The target is N-acetylmuramoyl-L-alanine amidase.

Target sequence: MGWVTEVAAVPKTAPQAHTVMISAGHSDTDPGAVARGVTEAEIVLEFRDLLSQALARQGIRHLTDGDAGDNLPLREAVKIAAGADIAIEFHCNAATPAATGTETLSRRSAYPLAGRLCEVTAAVLGIASRGTKPEDAGQHHRLAFVSDGGGIIHELFFLTNAGDLQQYMLHREVLADRLARVIAEHARDDKR

Starting binder: MKDEAVKELKEKIRKFETDEEFEEFLESKEFQKILKKYAKEKGSDKPKLVFFAIAYEVQKEARR

A model of the two together, with the target as the first chain:
């Protein structure tokens, strides 16, 4: 476990100017948060796969952090992220049952994309946007993905919030399609 | 193509009157048994989130 999966795609529009990497924050051996019989790992592994399929439909070549139940160890994920123009790792927040919303964590240079990911996710799921946080706003166990790798951590929603989880389950495929469009637009913009 | 698990799921969820009943059902052994039937019908070893999504869709429809 430590390989990078490259997903081929059929170009549909302007040439891809920027490299793209997407990753899941957890794996079958590290399930993350658990609520209602569902683990964070199950959510983010499936979402990574849904998003990968959506990126391929958009004609965007990209790397993933593994297949099925695997992700990369943090050190390897950081190396791949540092070599990519766009790197996004997906997580779910967990806190009190009332805590809600979607947020991103990134360096300032990534705020335009990170902010757009957050806005689109909030709109699709009908949940609050908590905005983009800087790399020094708190502790995250995979913070090096941002601080050393220059990537974006995207907390899709709060797994511990029943409303958030319901909205995710109802809309997760549409969300993957919409985020793939955001990423594709950014990846094709050669002035960025 | 056998859809007995989904039919059983719909019959159970449509009888619930509250979100609490639905949430309790999702954590129940009964839900897990139906999920196992679904997995067998599909021949899939990773059907869980698809089945959860179906359950949420059925609940949404039942509340209209």
């Amino acid at each position: 476990m430590g390989w990078v999966t490259e997903v081929a795609a059929v170009p549909k529009t302007a040439p891809q100017a920027h490299t793209v990497m997407i990753s899941a924050g957890h794996s079958d051996t590290d399930p993350g948060a658990v609520a209602r019989g569902v683990t964070e790992a199950e959510i983010v592994l499936e979402f990574r796969d849904l998003l990968s399929q959506a990126l391929a439909r958009q004609g965007i070549r990209h790397l993933t952090d593994g297949d099925a139940g695997d992700n990369l160890p943090l050190r390897e994920a950081v190396k791949i992220a540092a070599g990519a123009d766009i790197a996004i790792e997906f997580h779910c927040n967990a806190a009190t049952p009332a805590a809600t919303g979607t947020e991103t964590l990134s360096r300032r240079s990534a705020y335009p994309l990170a902010g757009r990911l957050c806005e689109v996710t909030a709109a699709v799921l009908g949940i609050a946007s908590r905005g983009t946080k800087p790399e020094d706003a708190g502790q995250h166990h995979r913070l090096a993905f941002v601080s050393d790798g220059g990537g974006i951590i995207h907390e899709l929603f709060f797994l511990t919030n029943a409303g958030d989880l319901q909205q995710y389950m109802l809309h997760r495929e549409v969300l993957a399609d919409r985020l793939a469009r955001v990423i594709a637009e950014h990846a094709r913009d050669d002035k960025r | 193509m056998k859809d007995e698990a989904v039919k059983e799921l719909k019959e159970k969820i449509r009888k619930f009157e509250t979100d609490e009943e639905f949430e309790e059902f999702l954590e129940s052994k009964e839900f897990q048994k139906i999920l196992k039937k679904y997995a067998k019908e599909k021949g899939s070893d990773k059907p869980k989130l698809v089945f959860f999504a179906i359950a949420y869709e059925v609940q949404k429809e039942a509340r209209r």

All structures here, and all verdicts on whether binding rises, falls or holds, are computed rather than measured.

Q: Would L49R with Y56F be predicted to mature the starting binder's affinity?

A: No, predicted affinity erodes sharply, so the starting design remains the parent, the best so far on which edits are made. Binder Leu49, in helix 4, lies against target Val38, Glu42, Ile43 and Glu46, while binder Tyr56 rests on target Gln166 and Met169. Arginine brings charge to a partly greasy patch, and phenylalanine removes a hydroxyl. The variant cannot be placed reliably, and either edit could be responsible.

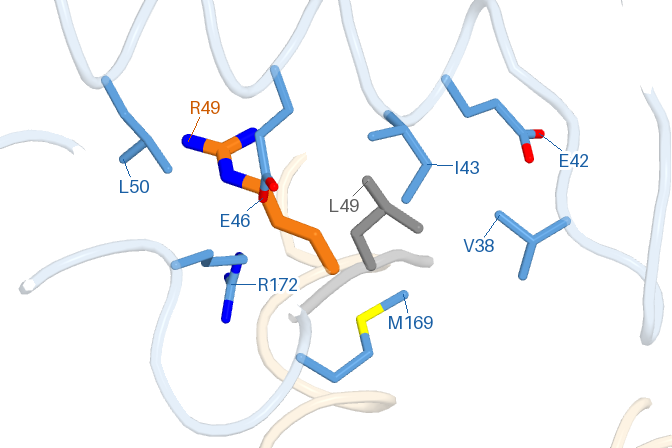
L49R overlaid on the parent's pose near target Val38, Glu42, Ile43 and Glu46, with the old side chain gray, the new one orange and target residues blue. Here and below, any dashes link polar atoms that lie close in one sampled model; the text goes by what most predictions agree on, which may be fewer bonds.

Q: Can I order L49Q alone without worrying about a predicted loss of binding?

A: No, modelled binding drops steeply, leaving no dependable pose. Glutamine is uncharged and close to leucine in size, so the likely trouble is its polar amide, a poor partner for the hydrocarbon of target Ile43.

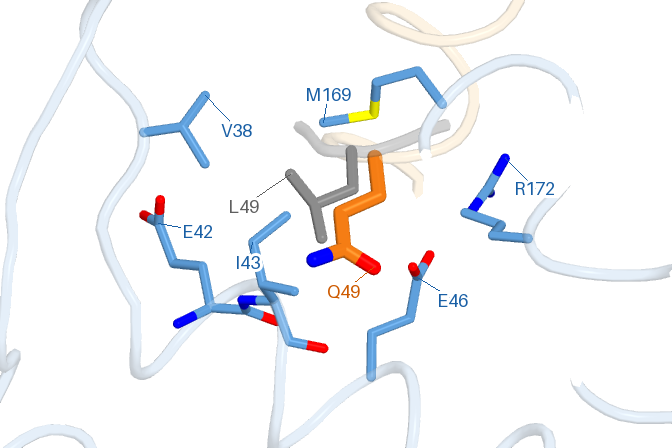
L49Q overlaid on the parent's pose near target Val38, Glu42, Ile43 and Glu46.

Q: Could E27Q, K46Y, F52Q and Y56N together cost the binder some of its grip?

A: Yes, the predicted grip loosens greatly, and the binding mode becomes uncertain. Binder Glu27, in helix 2, loses its charge beside target Arg36, and loop residue Lys46 can no longer form its salt bridge to target Asp28. Binder Phe52 and Tyr56, which both cover target Met169, become small amides. Each loss is plausible, but none is isolated.

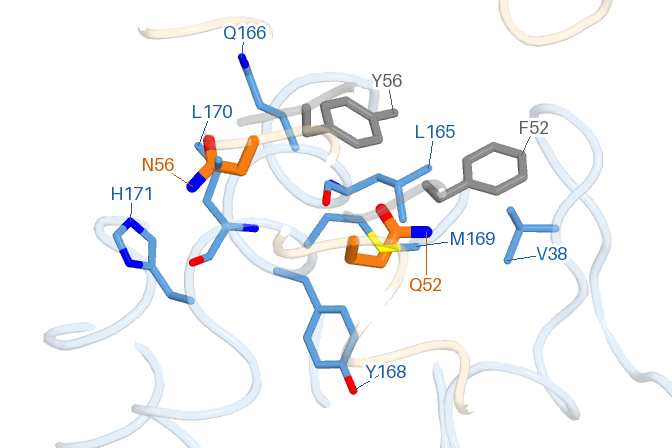
Y56N and F52Q overlaid on the parent's pose near target Val38, Gln166 and Met169.

Q: Does combining V50L, F52L, Y56E and E57R strengthen the binder's hold?

A: No, computed binding is far weaker, without a trustworthy pose. All four sit in helix 4. Binder Val50 only grazes the target, and position 52 stays hydrophobic. However, an acid replaces the ring against target Met169 at position 56, and the charge reverses at position 57 beside target Leu170. Their separate effects are unknown.

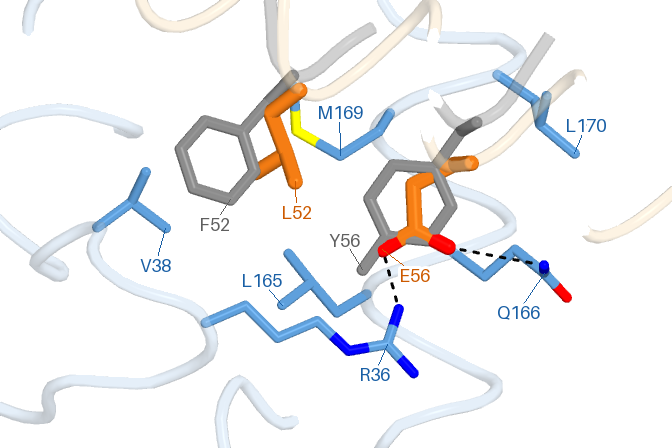
Y56E and F52L near target Val38, Gln166, Met169 and Leu170.

Q: Imagine a binder that differs from the parent only by F52L. How would its affinity compare?

A: Predicted affinity is higher, and this becomes the parent. Binder Phe52 spanned target Val38 and Met169, whereas Leu52 rests on Met169 alone. Nearby, binder Leu49 trades Val38 for Met169. The smaller side chain may let both leucines settle around the methionine. The previous variant's loss evidently needed more than F52L.

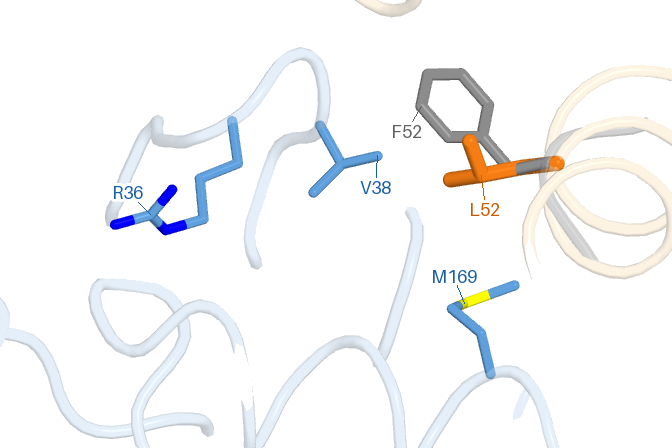
F52L near target Arg36, Val38 and Met169.

Q: How does the variant with E23D, E27K, K48S and L49F stack up against the parent?

A: It is far behind in predicted binding. Binder Asp23, in helix 2, keeps the salt bridge to target Arg36, but Lys27 puts a positive charge beside that arginine. Binder Lys48 had a salt bridge to target Glu42 and a hydrogen bond to the Gly37 backbone, and the short serine makes neither. Binder Phe49 keeps most of leucine's partners but loses Glu42. Repulsion and the lost polar links are likely contributors.

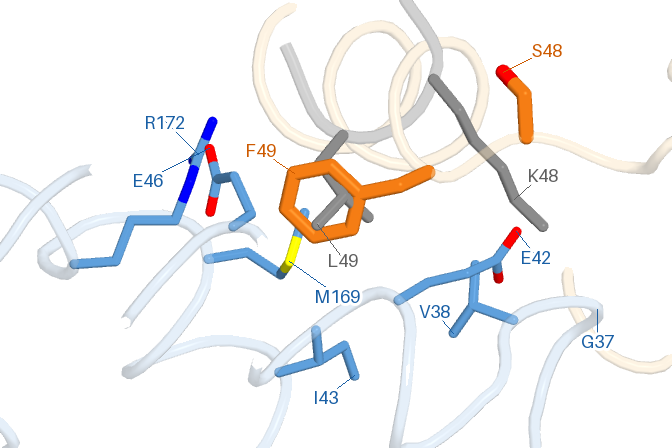
L49F and K48S near target Gly37, Glu42, Ile43, Glu46 and Met169.

Q: Would E27R, K48F, L49F and Y56Q count as an affinity-maturing set?

A: No, modelled affinity collapses, and no reliable complex emerges. A positive charge again replaces the acid facing target Arg36, and phenylalanine cannot make binder Lys48's polar bonds. Position 49 grows bulkier, while position 56 loses a ring that in this parent covers target Leu165, Gln166, Met169 and Leu170. The blame cannot be divided.

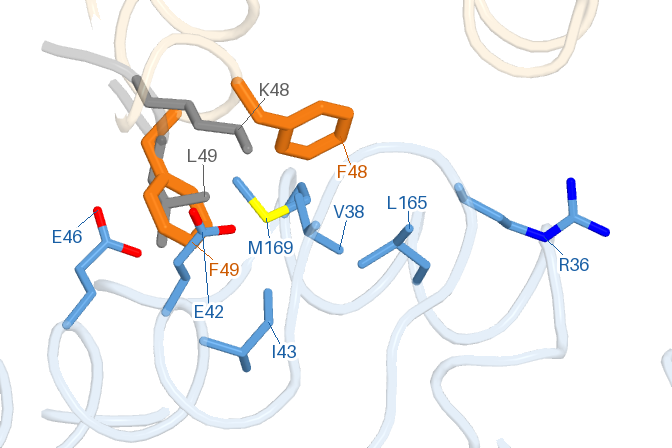
L49F and K48F near target Val38, Glu42, Ile43 and Glu46.

Q: Can I order E23R with K48E and expect to keep binding?

A: No, binding is predicted to fall a long way, with the pose left in doubt. Both edits reverse the binder's half of a salt bridge, so Arg23 would face target Arg36 and Glu48 would face target Glu42. Repulsion is a reasonable inference, though this pair cannot show which site matters more.

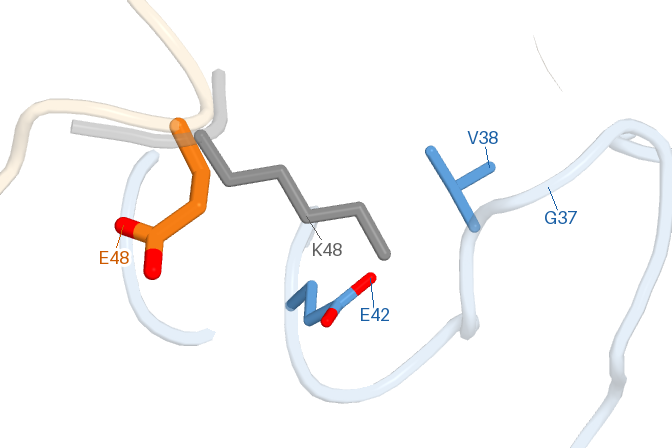
K48E overlaid on the parent's pose near target Gly37, Val38 and Glu42.

Q: Could L49D loosen the binder's grip?

A: Yes, the computed grip is much looser, and the binder finds no convincing position. Aspartate removes the hydrocarbon that met target Ile43 and Met169, and would put a negative charge between target Glu42 and Glu46. As with glutamine, one polar replacement here is enough to do major damage.

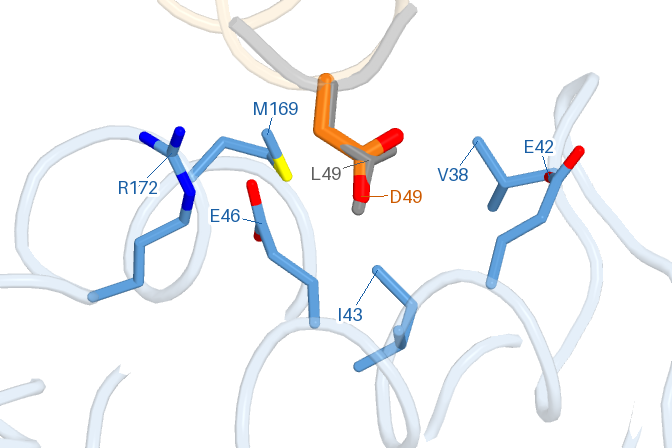
L49D overlaid on the parent's pose near target Glu42, Ile43, Glu46 and Met169.

Q: Do E27K, L49I, A53I and Y56F together strengthen binding?

A: No, predicted binding is far weaker, with no credible pose. The three helix 4 edits are hydrophobic, but isoleucine branches close to the backbone and may crowd the surface, particularly where binder Ala53 just brushed target Met169 and Arg172. Binder Lys27 could also repel target Arg36. Shape and charge both remain suspects.

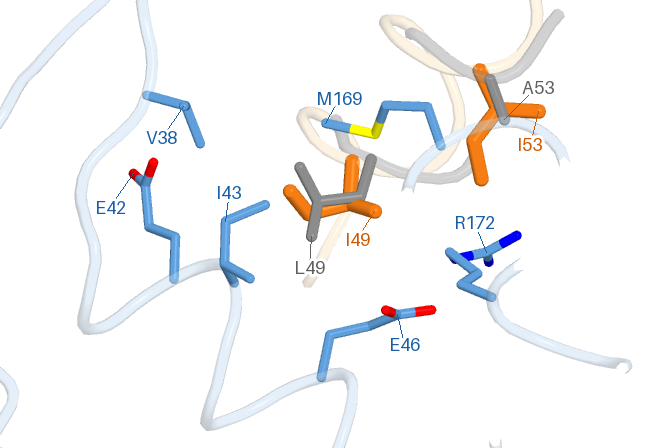
L49I and A53I near target Ile43, Glu46, Met169 and Arg172.

Q: Suppose the parent gains only Y56I and E57M. How would its affinity compare?

A: Modelled affinity is lower. Binder Ile56 keeps target Gln166, Met169 and Leu170 but misses Leu165, which tyrosine reached. Binder Met57 only skims Leu170, where glutamate lay firmly. A new hydrogen bond from binder Glu23 to target Gln166 apparently does not make up for the thinner coverage.

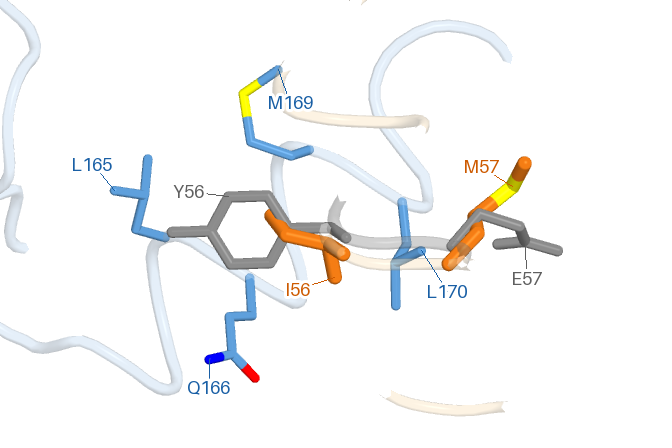
Y56I and E57M near target Leu165, Gln166, Met169 and Leu170.

Q: Where does the V50P and K60V variant stand against the parent?

A: It is ahead in predicted binding, and both edits carry forward. Binder Pro50 grazes target Arg172, as valine did, and also Glu46. Binder Val60 retains lysine's contact with target Leu170, while Tyr56 loses its own. Valine offers that leucine an uncharged partner, and proline may stiffen the early part of helix 4, but the contacts do not settle which helps.

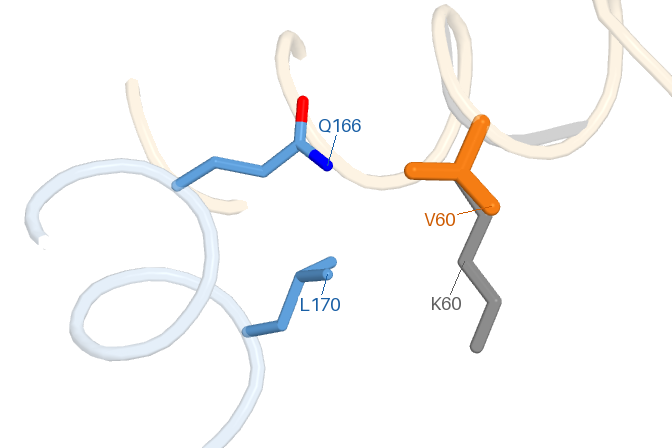
K60V near target Gln166 and Leu170.

Q: Would R14D with K46P be considered affinity-maturing?

A: No, predicted affinity erodes. Binder position 14, in helix 1, has no lasting target contact with either side chain. Binder Lys46 leans on target Ala68 in this parent, and proline gives that up, although Tyr56 regains target Leu170. The lost contact, a stiffer loop or the more negative overall charge could explain the decline.

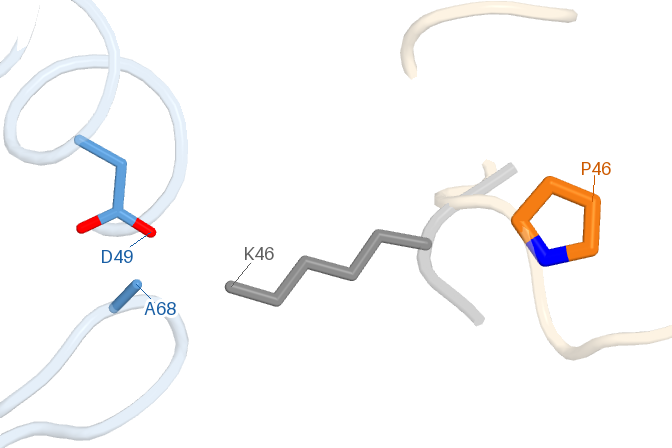
K46P near target Asp49 and Ala68.

Q: Can I order E23R with L52F without expecting weaker binding?

A: Yes, predicted binding holds about steady, and the parent is retained. Binder Arg23 replaces the salt bridge to target Arg36 with like charges close together. Phe52 meets target Gly37 and Val38, where leucine met Met169. The edits may offset each other, but that salt bridge looks dispensable here, which casts suspicion on K48E in the earlier double reversal.

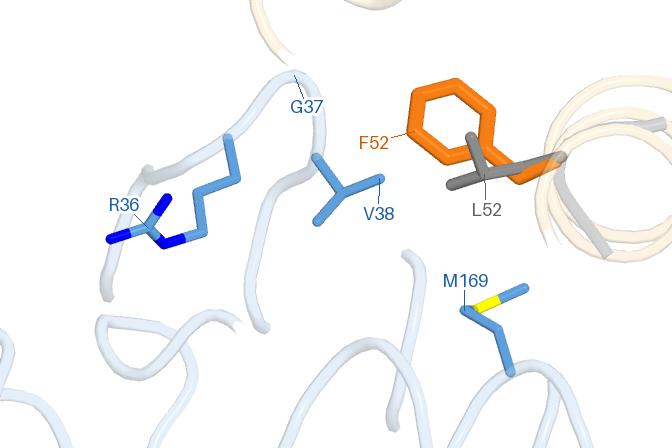
L52F near target Arg36, Gly37, Val38 and Met169.

Q: Could K48M with V60M cost the binder some grip?

A: Yes, the modelled grip loosens. Binder Met48 lies along target Gly37 and Val38, but without lysine's amino group it forms neither the backbone hydrogen bond nor the salt bridge to Glu42. Binder Met60 makes only glancing contact with target Leu170, which Tyr56 picks up again. Greasy contact seems a poor substitute for those polar links, though position 60 may share the cost.

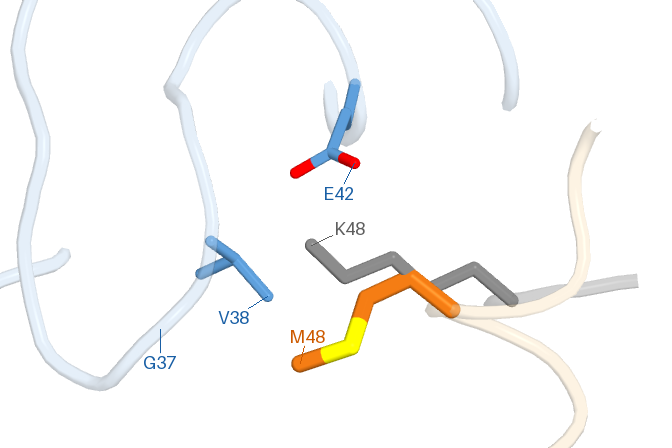
K48M near target Gly37, Val38 and Glu42.

Q: Does Y56V with Q59Y strengthen the binder's hold?

A: No, computed binding weakens. Binder Val56 keeps target Gln166 and Met169 and adds Leu170, but loses Leu165. Binder Tyr59 only brushes Gln166, like the glutamine before it. Together with the isoleucine variant, this suggests that short, branched side chains lack the reach that position 56 needs.

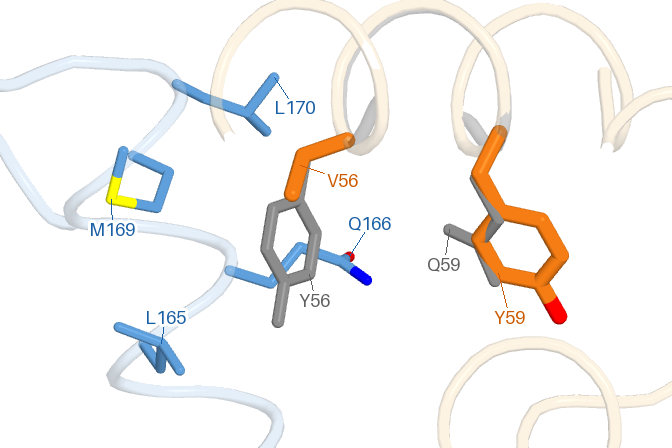
Y56V and Q59Y near target Leu165, Gln166, Met169 and Leu170.

Q: Imagine the parent with E23D, L52M, Q59W and R63K. How would its affinity compare?

A: Predicted affinity is higher, and all four edits pass into the new parent. Binder Asp23 preserves the salt bridge to target Arg36, and Met52 rests on target Val38 instead of Met169. Binder Trp59 has no persistent contact, while Lys63 newly grazes target Gln166. Flexible methionine may fit well, but these modest shifts do not clearly explain the gain.

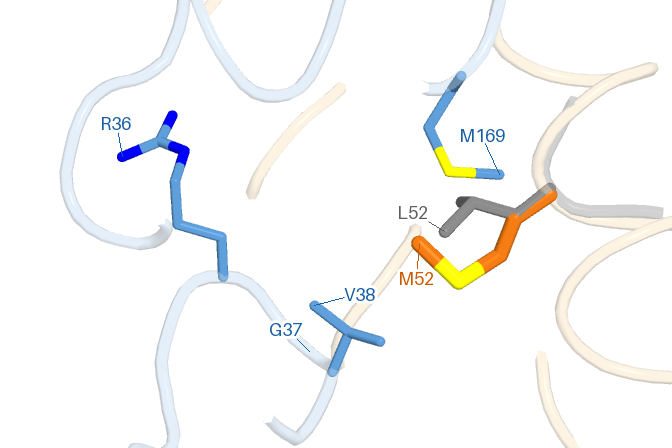
L52M near target Arg36, Gly37, Val38 and Met169.

Q: How does the P50N and M52L variant stack up against the parent?

A: It falls behind in predicted binding, so the parent stays. Binder Asn50 gains a hydrogen bond to target Arg172, but Leu52 only skims Val38 and Met169, and binder Glu27 loses target Gly37. The new bond may not repay the looser packing or the loss of proline's rigidity.

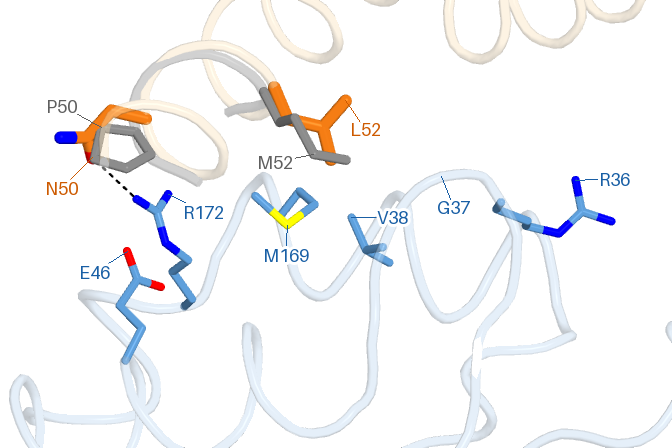
M52L and P50N near target Val38, Glu46, Met169 and Arg172.

The best design overall carries E23D, V50P, F52M, Q59W, K60V and R63K. It is predicted to bind far better than the starting binder, with a confidently modelled interface.

Final binder: MKDEAVKELKEKIRKFETDEEFDEFLESKEFQKILKKYAKEKGSDKPKLPFMAIAYEVWVEAKR

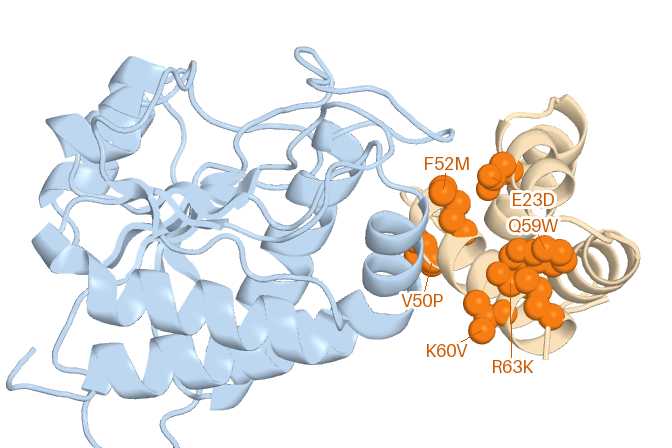
The whole final complex, with the target pale blue, the binder pale orange and side chains that differ from the start as orange spheres.

The predictions favor an interface carried by binder helix 4. Position 49 wants leucine against target Ile43, Glu46 and Met169. Glutamine and aspartate each cost heavily on their own, and no variant with another residue there fared well. Lys48 supplies a positive tip for target Glu42 and the Gly37 backbone, while Tyr56 provides a broad ring over target Leu165, Gln166 and Met169. Every variant replacing either lost ground, though always alongside other edits.

Position 52 accepts several hydrophobic side chains near target Val38 and Met169. Leucine beat phenylalanine in a direct comparison, and the best design uses methionine. That design also covers target Leu170 with Glu57 and Val60 and has proline at position 50, none of them tested alone.

At the edges, the favored binder pairs Lys46 with target Asp28 and sets Asp23 and Glu27 beside target Arg36, although position 23 appears forgiving. The predictions argue against polar residues at 49, removing the positive charge at 48, shrinking the ring at 56 and, more tentatively, placing a positive charge at 27.